Mutating a minibinder against a Thermodesulfobacteriota acylphosphatase

The most distinctive residue at this site is a phenylalanine on a target loop, with a tyrosine and several arginines around it. The target is acylphosphatase from Thermodesulfobacteriota, and the binder is a helical miniprotein of 75 residues.

Target sequence: MKTVHIIVEGRVQGVFFRDYTQREAERLNLKGWVRNRPEGSVELVASGTVHQLDSLVEWLQTGSPRSVVTALQVEEILPTEKLPRFEIRYKA

Starting binder: SEKIERLEKDVLMKAPDKSYKEEKESGGKEFSQKELMKRIKKNAKKELKKAPKELRKNRKKHFRKAVKMLKEMNQ

That phenylalanine is target F16, and the starting binder surrounds it with Y20 from helix 1, M37 and I40 from helix 2, and M73 and N74 from helix 4. Both chains have a Y20, so I always say which is meant. Each trial mutates the baseline, meaning the best design so far. All structures and changes in binding here come from computation, with nothing measured.

Trial 1. Y20H replaces the binder tyrosine on helix 1 that nestles against target F16, Y20, P65 and R66. Predicted affinity falls sharply, and the mutation is dropped. The variant has no reliable pose to inspect, but the smaller, more polar histidine probably cannot fill the space between these target residues.

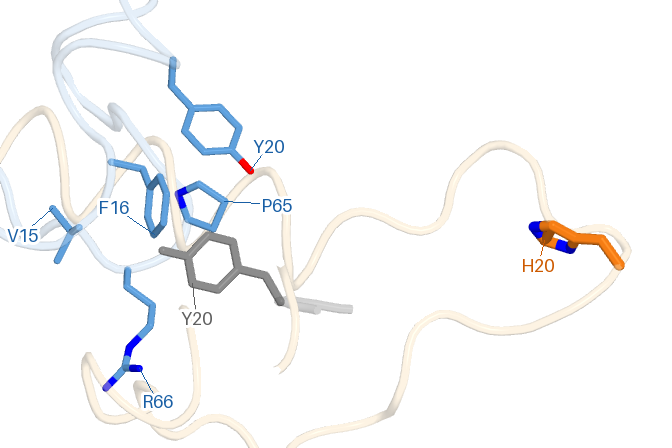
Binder Y20H laid onto the earlier design's pose, with the old side chain in gray, the new one in orange, and target V15, F16, Y20, P65 and R66 in blue. Dashes in these pictures mark polar contacts in a single prediction; the discussion ignores those that don't recur across predictions.

Trial 2. D17E lengthens a helix 1 aspartate that forms a salt bridge with target R23 and hydrogen bonds to target Y20 through both backbone and side chain. The modelled interaction gets weaker, so D17 stays. Glutamate keeps the salt bridge but loses the hydrogen bonds, and binder P16 and Y20 both lose their packing against target Y20. The extra methylene seems to spoil the close fit around that ring.

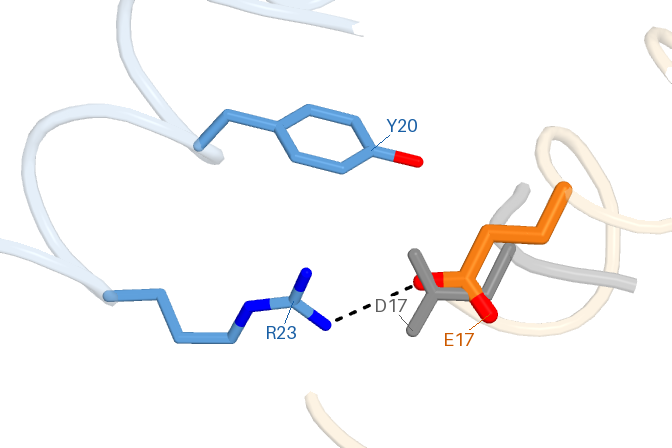
Binder D17E with target Y20 and R23.

Trial 3. L36W puts a large aromatic group on helix 2, where leucine rests against target R66. Predicted affinity is essentially unchanged, and the baseline keeps L36. Tryptophan touches R66 and also reaches target F16, while the contact between the two chains' Y20 residues disappears. The gain and loss may cancel.

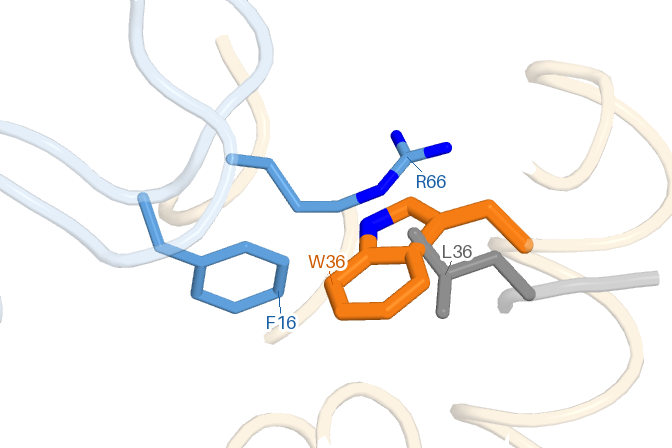
Binder L36W with target F16 and R66.

Trial 4. E30K reverses the charge of a binder loop residue that pairs with target R66. This is predicted to destabilize the complex severely, and it is discarded. No dependable binding geometry emerges. A likely reason is that lysine replaces an attraction to the arginine with a repulsion.

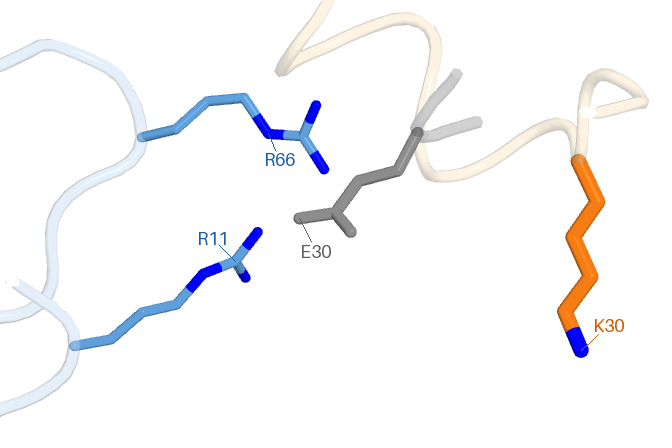
Binder E30K laid onto the earlier design's pose, with target R11 and R66.

Trial 5. L36D swaps the helix 2 leucine lying against target R66 for a short acid. The predicted effect is strongly negative, so leucine remains. The binder docks differently, and D36 finds no lasting partner. Although an acid beside an arginine looks attractive, this position probably needs the nonpolar surface that both leucine and tryptophan offer.

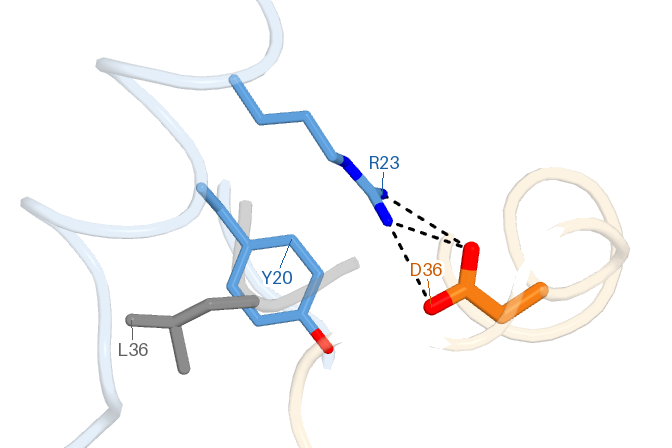
Binder L36D with target Y20 and R23, the old binder laid onto the new pose.

Trial 6. D17M puts a flexible, nonpolar side chain in place of the aspartate that links to target Y20 and R23. The modelled interaction gets much weaker, and the baseline stands. The variant cannot be placed with confidence. Methionine can reproduce neither the salt bridge nor the carboxylate's hydrogen bonding, which plausibly makes it costlier than glutamate.

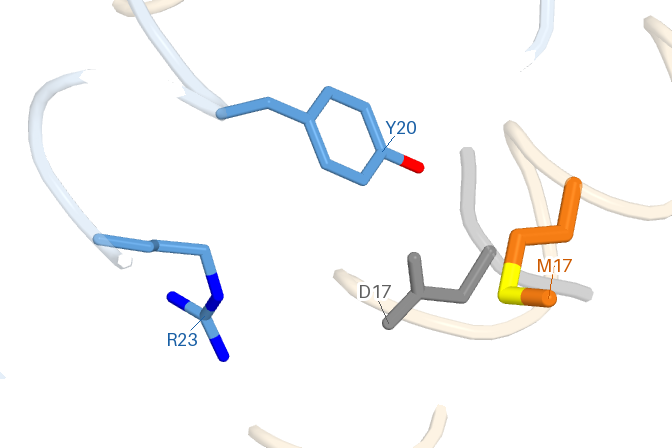
Binder D17M with target Y20 and R23.

Trial 7. E23W replaces a helix 1 glutamate that forms a salt bridge with target R66. Predicted affinity falls, and E23 is retained. Tryptophan does lie against R66, as aromatic rings often do with arginine, but that contact apparently does not repay the lost charge pair.

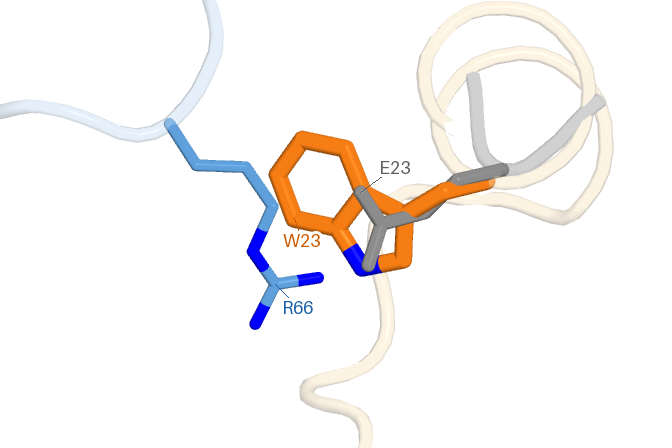
Binder E23W with target R66.

Trial 8. E72D shortens a helix 4 residue that touches target Y90 and makes a backbone hydrogen bond to target R18. The predicted effect is neutral, leaving the baseline as it is. Aspartate keeps the backbone bond and no longer reaches Y90, suggesting that the Y90 contact contributes little.

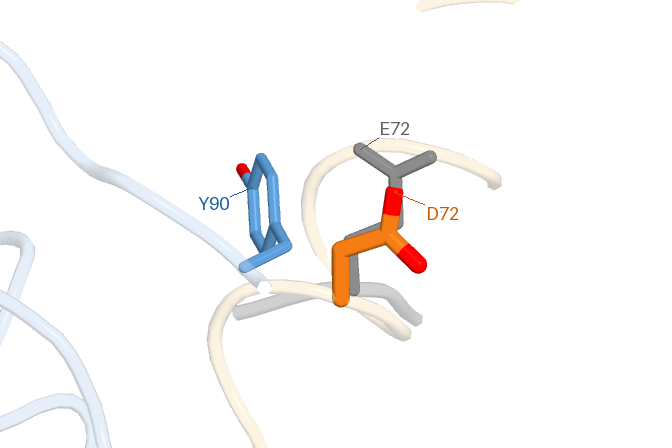
Binder E72D with target Y90.

Trial 9. Q75E adds a charge to the binder's last residue, whose backbone hydrogen bonds to target R18, N36 and the backbone of G14. The modelled interaction holds about steady, and the mutation is not adopted. The bonds to G14 and N36 persist, the one to R18 goes, and binder R6 comes to rest against target R85. Because the terminus works through its backbone, its side chain may matter less.

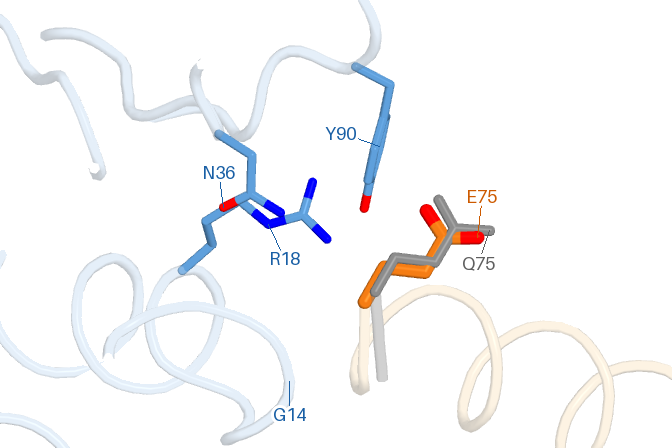
Binder Q75E with target G14, R18, N36 and Y90.

Trial 10. D17S substitutes a small, neutral hydroxyl side chain for the aspartate bonded to target Y20 and R23. Predicted affinity falls steeply, so the mutation is set aside. There is no trustworthy pose. Serine can hydrogen bond, but it presumably lacks the charge and reach to hold R23.

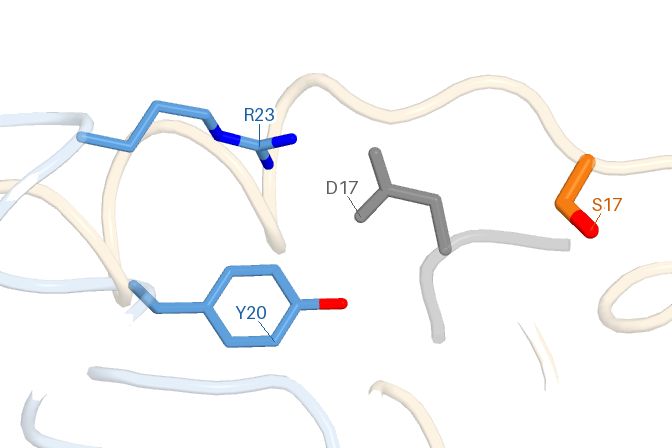
Binder D17S laid onto the earlier design's pose, with target Y20 and R23.

Trial 11. D17Q offers an amide to the aspartate's partners, target Y20 and R23. It is predicted to destabilize the complex greatly, and D17 stays. The binding geometry is again uncertain. Glutamine has the extra length of glutamate without its charge, so it probably sacrifices both the fit and the salt bridge.

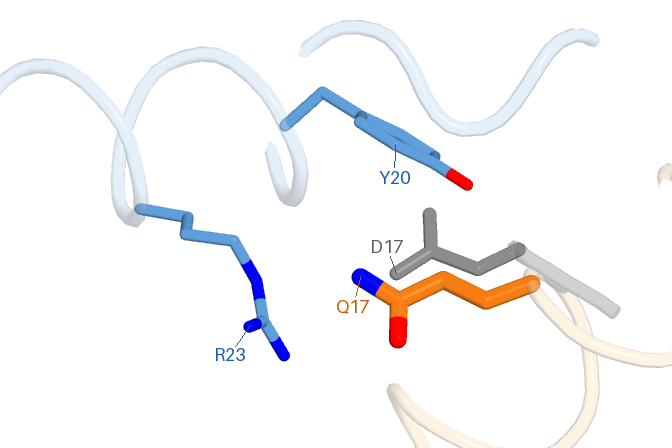
Binder D17Q with target Y20 and R23.

Trial 12. E23D keeps the negative charge that pairs with target R66 but moves it closer to the helix 1 backbone. The predicted effect is large and negative, and the baseline keeps glutamate. No reliable pose is available. Aspartate may fall short of R66, and it is less favorable in a helix. Either could explain why it fares worse than tryptophan, which still reaches the arginine.

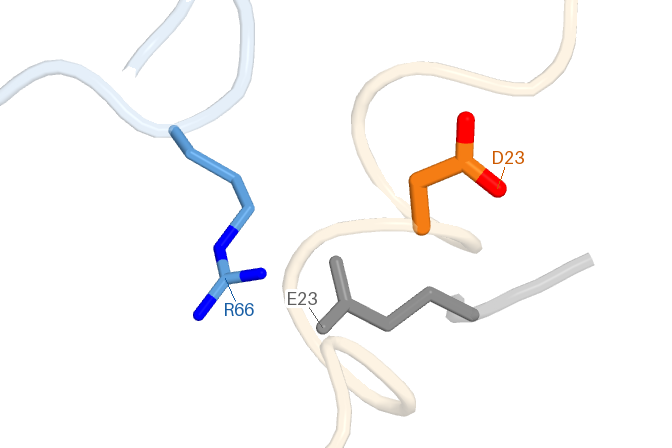
Binder E23D laid onto the earlier design's pose, with target R66.

Trial 13. M13H places a polar ring on helix 1, where methionine lies across target D19 and Y20. The modelled interaction becomes far weaker, so methionine remains. Histidine instead leans on target R23 and makes a backbone hydrogen bond to it. Binder K9 leaves target D19 and Q22 to pair with target E26, while binder E72 gains a salt bridge to target R18 and binder M73 touches target I88. These new contacts apparently cannot replace the original fit of helix 1 around D19.

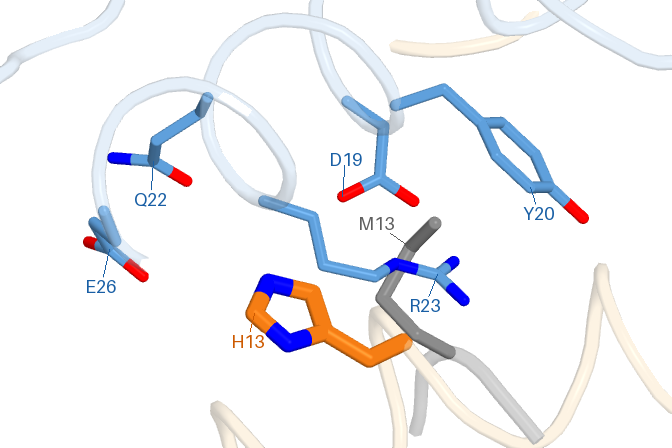
Binder M13H with target D19, Y20, Q22, R23 and E26.

Trial 14. K9T removes the helix 1 lysine that lies against target D19, forms a salt bridge with it and hydrogen bonds to target Q22. Predicted affinity falls, and K9 is kept. Threonine only grazes target Q22 and R85, and binder Q75 loses its backbone bond to target N36. A short, neutral side chain probably cannot do the lysine's work across this gap.

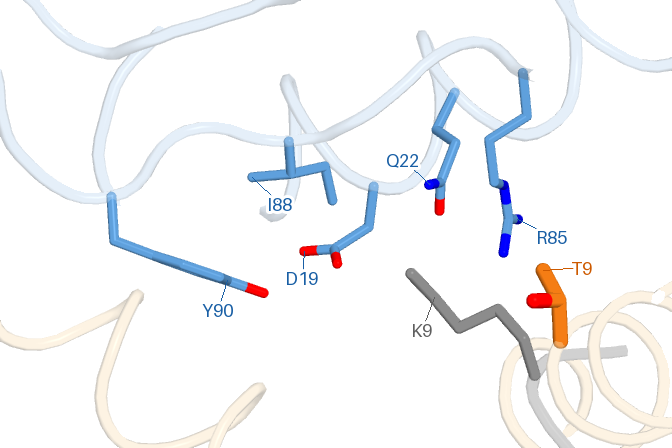
Binder K9T with target D19, Q22, R85, I88 and Y90.

Trial 15. A66M enlarges a helix 4 alanine that has no persistent contact with the target. Predicted affinity rises substantially, and this variant becomes the baseline. Methionine has no persistent target contact either. Binder R6 now touches target R85, but that also happens in trial 9 without benefit, so the contacts do not explain the gain. One possibility is that methionine improves the binder's own packing and steadies the helices that face the target.

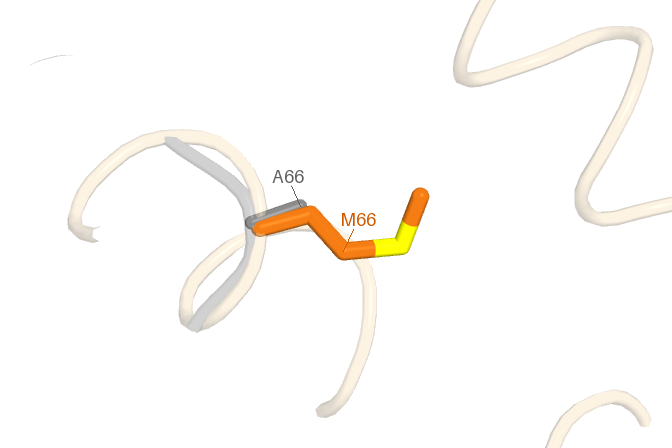
Binder A66M, with no target residue near enough to be drawn.

Trial 16. P16I, made on the baseline carrying A66M, replaces a helix 1 proline that in this design touches target F16. The mutation is predicted to stabilize the complex and is carried forward. Isoleucine contacts both F16 and Y20 of the target. Elsewhere, binder E30 gains a salt bridge to target R11, and binder D17 loses its backbone bond to target Y20. Better coverage of the two rings and a more regular helix without proline could both contribute.

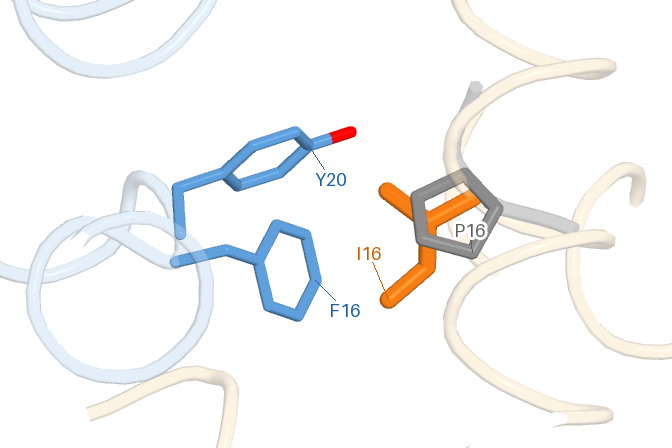
Binder P16I with target F16 and Y20.

The best design overall is P16I+A66M. Its predicted binding is far better than that of the starting binder, and its interface is modelled with confidence.

Final binder: SEKIERLEKDVLMKAIDKSYKEEKESGGKEFSQKELMKRIKKNAKKELKKAPKELRKNRKKHFRKMVKMLKEMNQ

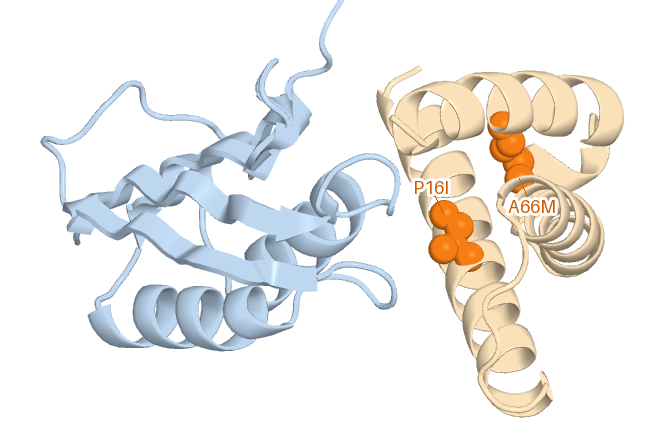
The whole final complex, with the target in pale blue, the binder in pale orange and the side chains changed by P16I+A66M as orange spheres.

So what does this target want? The predictions favor a nonpolar cover over target F16 and Y20. In the final design, binder I16 and Y20 touch both rings, M13 lies on the target's tyrosine, and I40, L70, M73 and N74 gather around F16. They also favor methionine over alanine at binder position 66, outside the direct interface.

Around that center, the predictions favor charged side chains of a particular length. Binder K9 reaches target D19 and Q22, and the short D17 serves both target R23 and target Y20. The longer E23 reaches target R66, while binder E30 pairs with R66 at the start and with target R11 at the end. Binder positions 72 and 75 hydrogen bond through their backbones and tolerate the conservative mutations tried.

On the binder, the predictions argue against histidine at 13 or 20, a positive charge at 30, a short neutral residue at 9, and aspartate at 36, where leucine or tryptophan serves. They also disfavor removing the acids at 17 and 23 or changing their length, since keeping the charge alone is not enough at either position.